How does a helical binder grip a surface made mostly of strands? Exposed strands offer backbone groups that need hydrogen-bond partners, and here they mix greasy side chains with acidic ones. A binder has to bury the first kind while compensating any polar group it strips of water.

Our target is a DUF4325 domain-containing protein, possibly just one domain of it: MRYSLCKDVGISENGGTYLTYGIKVFCKEGVKLIEDVSTDYYFVKSIVDRFTKFKLDPVHIYEAIQDAFAEY

The starting design is an 89-residue minibinder: SELERLVREFLRAAAEADVSQEELSRLASLFMEAKRLIRRLRRSPSGEDAEELQRVKNELLSVIGKLLKRVREAGIEYDAEEFYNALRN

Predicted starting complex, target first:
């Protein structure tokens, strides 16, 4: 299982855009994109590195992201 | 929805091609206007709103066409077929 950080673009309620970061999940079924995780590059990078190091099962990815935000 | 997914995919490609934040926001603003009009038309049919939605869709097509040329000139792979189909249907 592999995870990578990727650039994403968010859309605000006013129609503006902002640079943000998501997570690509490489699994047997293909590549999934978790959009707009955070605008904080280093936070998302730390999440991706941790998921890769611990070989997180993708079935737990949303819970793991939520846990990362709780520690943040 | 389907249109929002396509817009977000295009915005990512355009951002990779270094399209300015102002231009990306222009596209996003047109999408948000289309979204508002679609919601209004679902609740209450209106000839005026339908005409405005068509104008917004035409503007979206124009902006996408200009930006797509720049995306391709930047060497970024993006297939616009599904996006064009969504705006025409």

All structures and binding outcomes here are computed, not measured.

From the binder's first helix, R8 and R12 form salt bridges with target D8 and E35, while L11 rests against target V9 and I11. From its second helix, Q21 and S25 hydrogen-bond to target T17, and A28 and M32 meet target I11. Each round edits the running best, which is initially this design.

## Round 1: L24M and F31Y

The L24M, F31Y variant is predicted to gain affinity for the target. In the second helix, L24 only grazes target T17, whereas the flexible M24 also brushes target V9. F31 skims target I11, but Y31 settles against it. Better cover of these nonpolar side chains may explain the gain, though we cannot divide the credit. Both edits enter the running best.

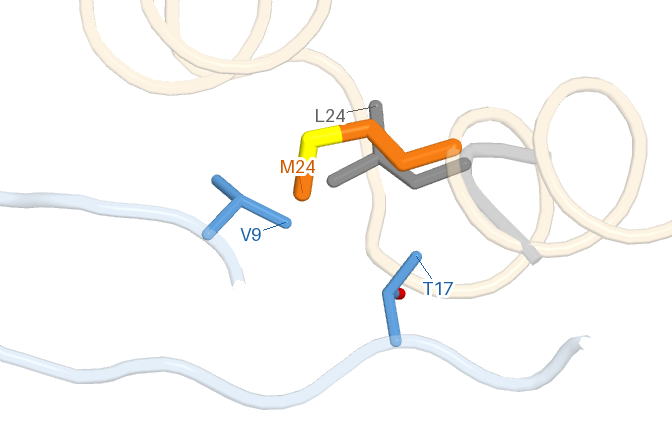
L24M near target V9 and T17, with the old side chain gray, the new one orange and target residues blue. Only one of the repeated predictions is pictured each time, with dashes for its possible hydrogen bonds; the description keeps to bonds found in a majority of the models.

## Round 2: L11V and R12E

What L11V with R12E does, in the prediction, is sharply reduce binding. No reliable bound arrangement emerges. In the first helix, valine has less reach than the leucine that covers target V9 and I11. Glutamate puts a negative charge where arginine pairs with the acidic target D8 and E35, so repulsion is plausible. Neither edit is kept.

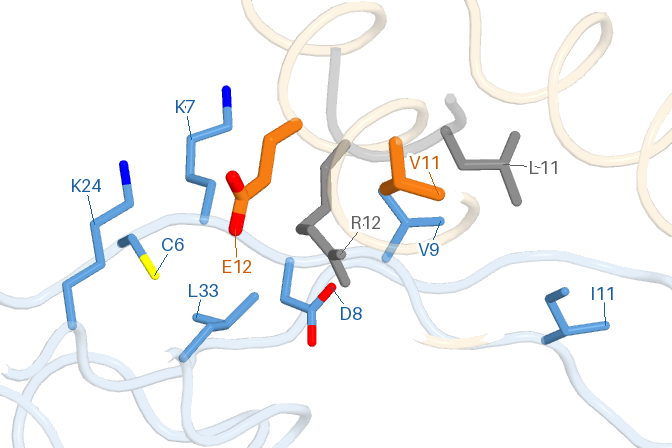
L11V and R12E laid onto the earlier pose, near target D8, V9, I11 and L33.

## Round 3: A28R and Y31G

In the A28R, Y31G variant, predicted recognition of the target is far poorer. Both original side chains lie against target I11, and the variant cannot be placed with confidence. Arginine probably crowds a nonpolar spot suited to alanine, while glycine removes the ring and may weaken the second helix. We discard the pair.

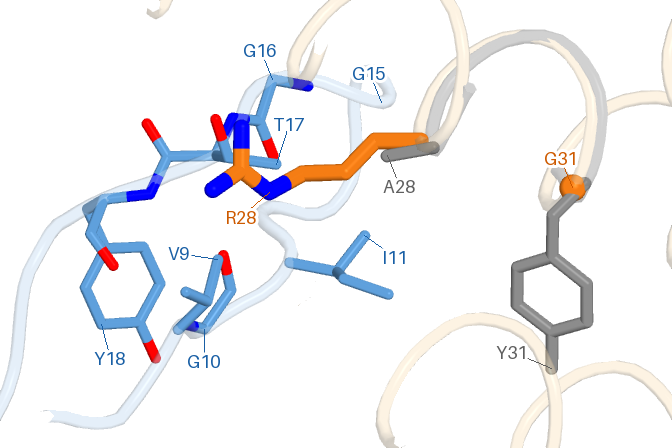
A28R and Y31G laid onto the earlier pose, near target V9, G10, I11 and T17.

## Round 4: R8A and S25Q

Our calculations indicate that R8A with S25Q strongly disfavors complex formation, leaving the binding geometry uncertain. Alanine cannot reproduce R8's salt bridges to target D8 and E35 or its hydrogen bond to the target V9 backbone. Glutamine can hydrogen-bond, but may be too long to replace serine beside target T17. Either could be responsible, and both are dropped.

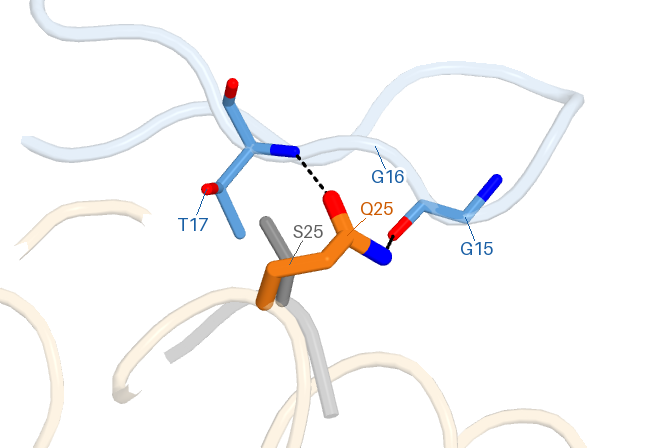
S25Q beside target G15, G16 and T17.

## Round 5: A15L

A15L, applied to this binder, yields a tighter predicted binder of the target. From the first helix, alanine scarcely reaches target K7 and V9, while leucine lies against both. Lysine has a long hydrocarbon stem beneath its charge, so it too can partner a greasy residue. This single edit appears to fill unused space, and it joins the running best.

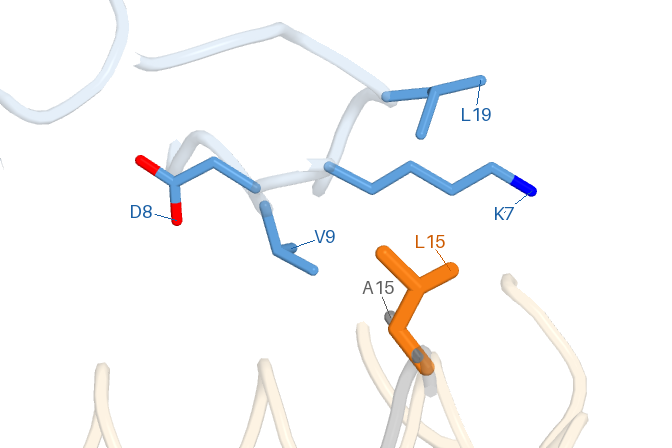
A15L among target K7, D8, V9 and L19.

## Round 6: M24Q and S29L

Probably, by the prediction, M24Q and S29L leave the binder holding the target less tightly. Q24 leans on target T17 but gives up methionine's light touch on target V9. L29 presses against target G15, without the backbone-to-backbone hydrogen bond seen with serine. Binder S25 also loses its hydrogen bonds to T17, and binder M32 its contact with target E13. The new packing seems not to repay these losses, so the running best stands.

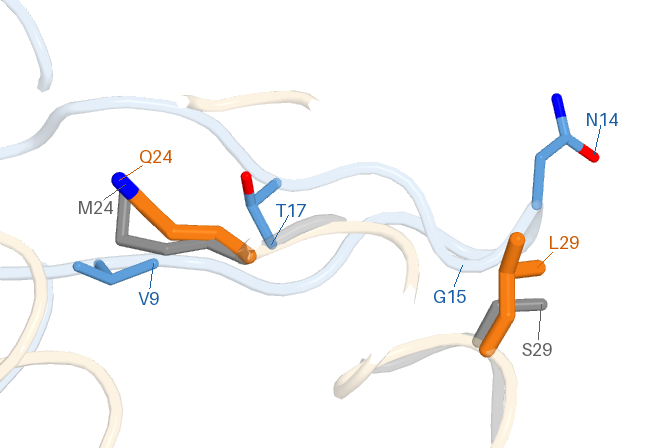
M24Q and S29L near target V9, N14, G15 and T17.

## Round 7: L11F and R12E

The L11F, R12E variant is expected to lose much of its affinity, and it has no dependable bound structure. Position 11, facing target V9 and I11, now grows where in round 2 it shrank. The shared charge reversal beside target D8 and E35 is the simplest suspect, so we learn little about phenylalanine itself. Neither edit goes forward.

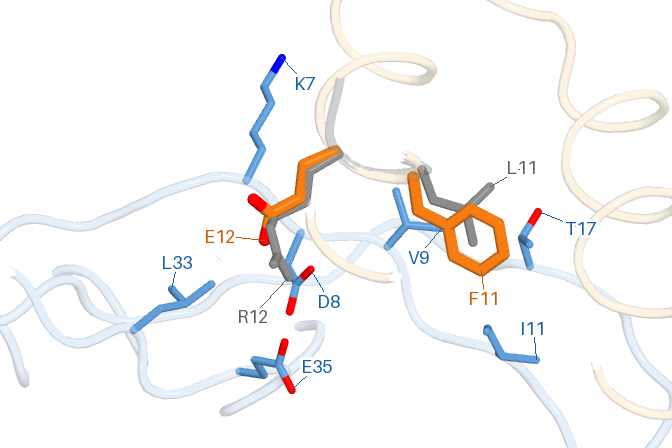
L11F and R12E laid onto the earlier pose, near target D8, V9, I11 and E35.

## Round 8: R12K

What R12K does, basically, is cut predicted binding severely. Lysine keeps the salt bridges to target D8 and E35 but loses arginine's packing against target D8 and L33. Binder R8 also stops lying against E35. Positive charge alone is evidently insufficient: arginine's broad, flat guanidinium group probably supplies a fit that lysine's small amine cannot. R12 stays.

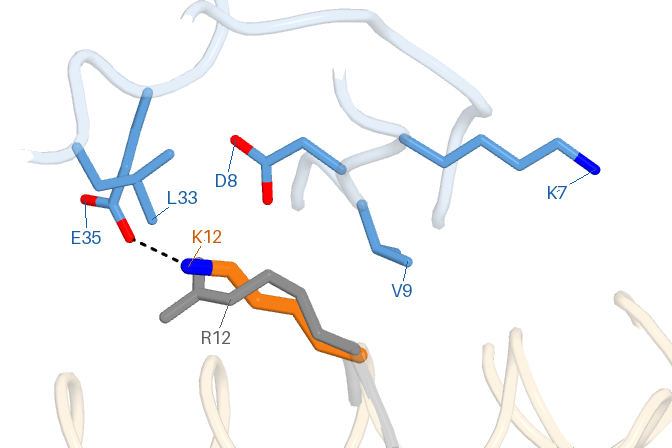
R12K near target D8, L33 and E35.

## Round 9: R8Q and L11N

In the R8Q, L11N variant, computed recognition is much poorer, with no trustworthy placement on the target. Glutamine lacks the charge that R8 offers target D8 and E35. Asparagine brings a polar amide to the greasy target V9 and I11, where leucine fits. Both changes could plausibly hurt, and we keep neither.

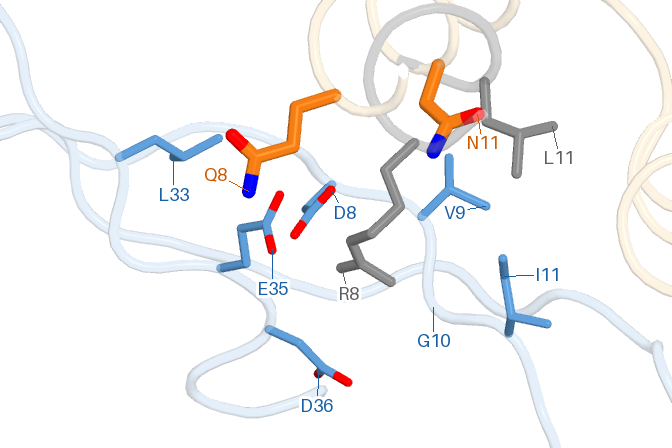
R8Q and L11N laid onto the earlier pose, near target D8, V9, I11 and E35.

## Round 10: Q21L and S25N

Our calculations indicate that Q21L with S25N favors complex formation. Q21 hydrogen-bonds to the target T17 backbone. L21 bonds to T17 through its own backbone and adds packing against target Y18 and L19. N25 preserves serine's hydrogen bonds to T17, and binder M24 now rests firmly on target V9. The likely benefit is more nonpolar contact with the polar links maintained, although neither edit is tested alone. This becomes the running best.

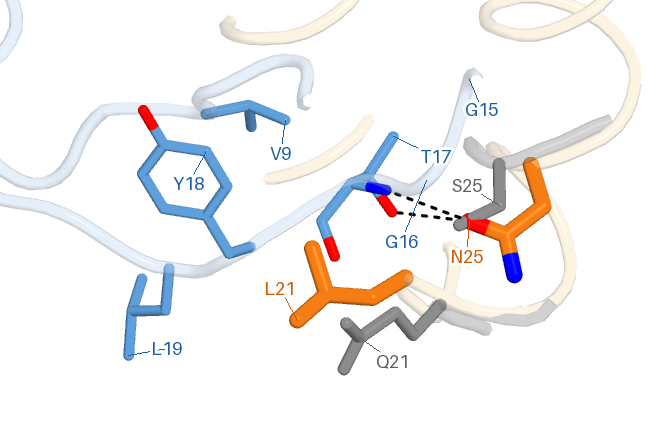
Q21L and S25N near target V9, T17, Y18 and L19.

## Round 11: L11D and N25Q

L11D with N25Q, applied to this binder, yields a far looser predicted binder whose position on the target is unresolved. Aspartate puts a charge where leucine covers target V9 and I11, and burying charge is costly. Glutamine lengthens the amide side chain that bonds to target T17. Q25 has now appeared twice in poor variants, but never alone. Both edits are set aside.

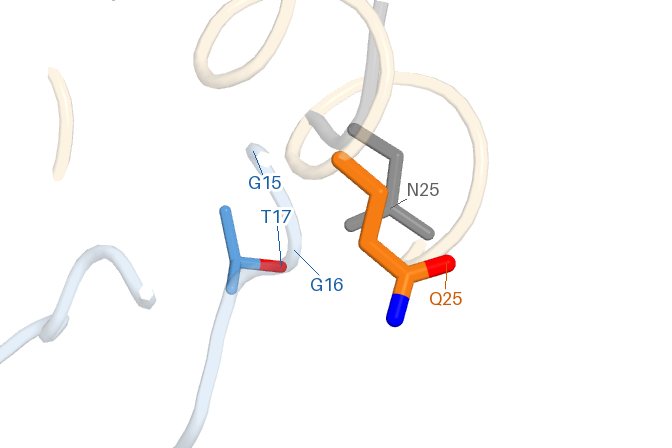
N25Q laid onto the earlier pose, beside target G15, G16 and T17.

## Round 12: L61M

L61M probably leaves the binder holding the target about as tightly, according to the model. This position is in the third helix, and neither side chain makes lasting contact with the target. A conservative swap here seems to matter little, and the running best keeps L61.

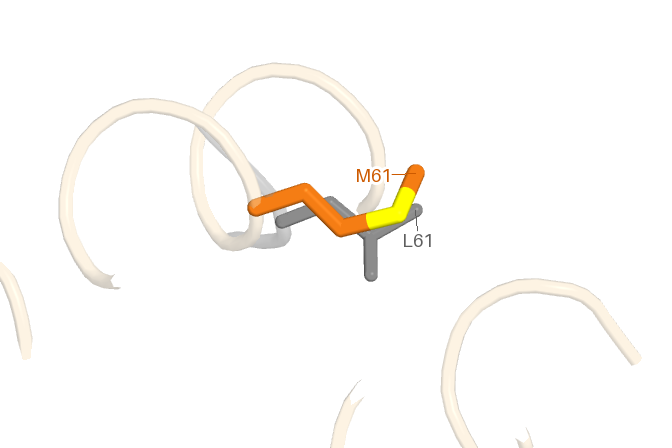
L61M, with no target residue close enough to draw.

## Round 13: M32V and R42K

The M32V, R42K variant is predicted to keep roughly the affinity of the running best. M32 spans target I11, E13 and G15, whereas the shorter valine retains only G15. Position 42, further along the second helix, stays out of the interface with either residue. Some of methionine's contacts thus appear dispensable, but without a gain we adopt neither edit.

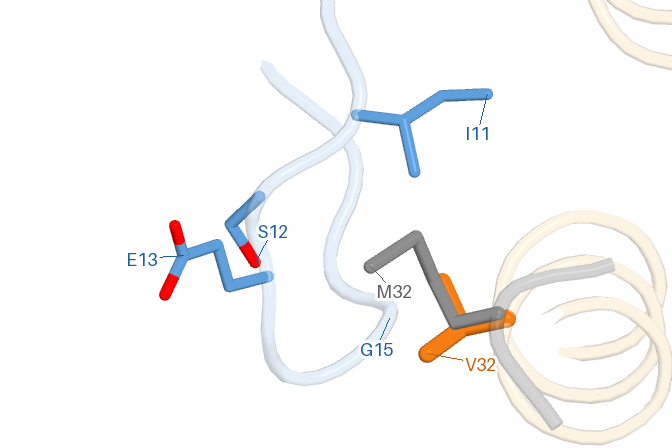
M32V near target I11, S12, E13 and G15.

## Round 14: L27F and M32V

What L27F with M32V does is reduce predicted binding. L27 has no persistent target contact, F27 only grazes target I11, and V32 again keeps just target G15. Elsewhere, binder R8 gains a salt bridge to target D36, and binder L21 gains contact with target V9 and T17. Round 13 points suspicion at phenylalanine, but the contacts do not explain the loss. The running best is unchanged.

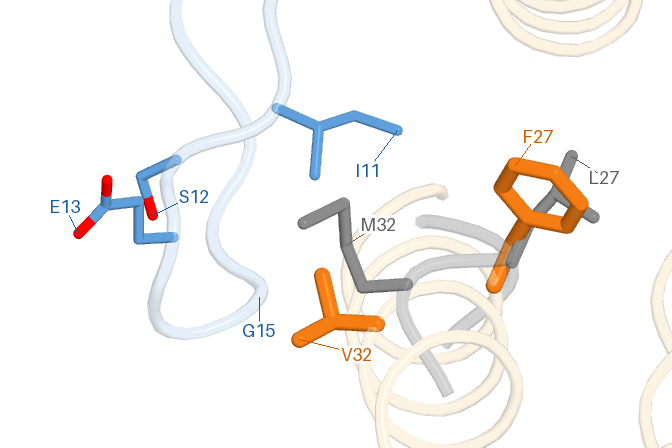
L27F and M32V near target I11, E13 and G15.

## Round 15: E23D

In the E23D variant, predicted recognition is poorer. Neither residue engages the target consistently, so contacts offer no explanation. Aspartate is generally less comfortable in a helix than glutamate and might unsettle the second helix. We retain E23.

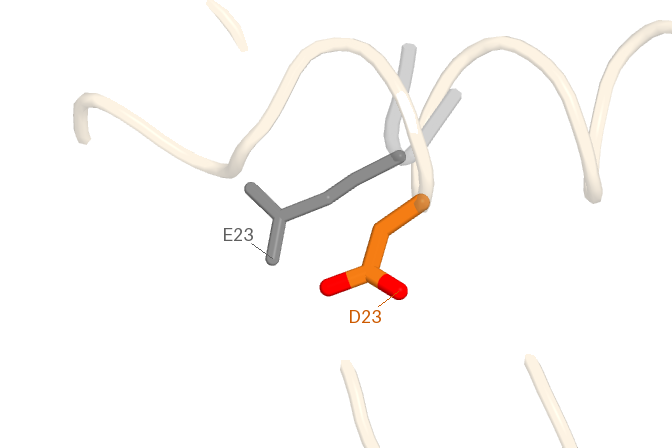
E23D, with no target residue within drawing distance.

## Round 16: Y31I

Our calculations indicate that Y31I disfavors complex formation. Tyrosine lies against target I11, and isoleucine loses that contact. Being hydrophobic is apparently not enough here: the long aromatic side chain seems to span a gap that the short, branched one cannot. Y31 remains.

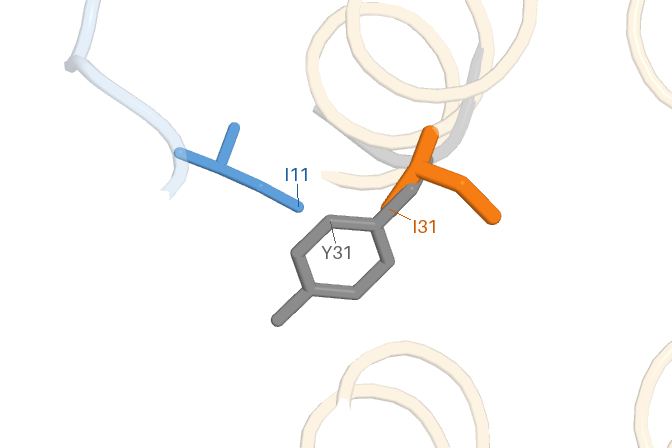
Y31I beside target I11.

## Round 17: M32V and L61M

M32V with L61M yields a binder predicted to be about equivalent to the running best. V32 again gives up target I11 and E13 while keeping G15, M61 stays clear of the target, and binder L21 picks up target V9. This agrees with rounds 12 and 13, and neither edit is adopted.

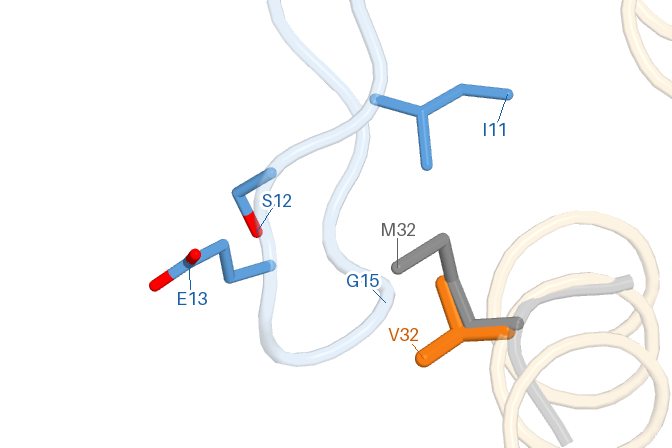
M32V beside target I11, E13 and G15.

## What the target asks for

The best design overall comes from round 10 and carries A15L, Q21L, L24M, S25N and F31Y. It is predicted to bind far better than the starting design, with a confidently modelled interface.

Its sequence is: SELERLVREFLRAALEADVSLEEMNRLASLYMEAKRLIRRLRRSPSGEDAEELQRVKNELLSVIGKLLKRVREAGIEYDAEEFYNALRN

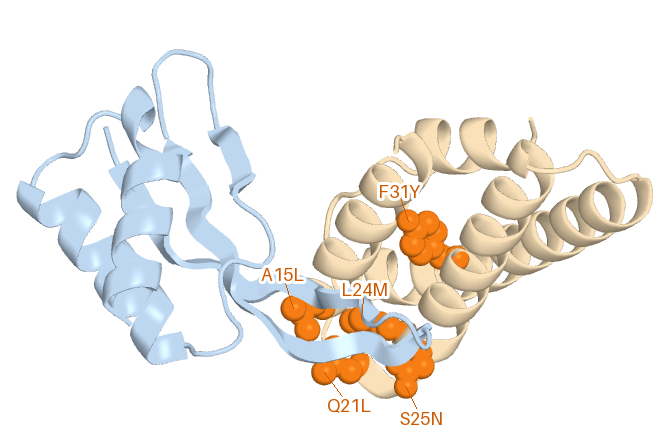
The whole final complex, with the target pale blue, the binder pale orange and side chains that differ from the start as orange spheres.

At the acidic patch of target D8 and E35, the predictions favor arginine at binder positions 8 and 12. The evidence is cleanest at 12, where even lysine falls far short. Position 8 is only ever changed alongside another edit.

Over target V9 and I11, they favor nonpolar side chains of suitable reach: binder L11, L15, M24, a small A28 and an aromatic Y31. Binder L21 extends this cover to target Y18 and L19. Position 32 is more forgiving and tolerates valine.

Near target G15 and T17, they favor compact polar residues, with binder N25 hydrogen-bonding to T17 and binder S29 preserving a backbone link to G15.

The predictions argue against lysine or an acid at binder position 12, isoleucine at 31 and aspartate at 23. On the weaker evidence of paired edits, they also discourage removing the charge at 8, polar residues at 11, glutamine at 24 or 25, glycine at 31 and extra bulk at 27, 28 or 29.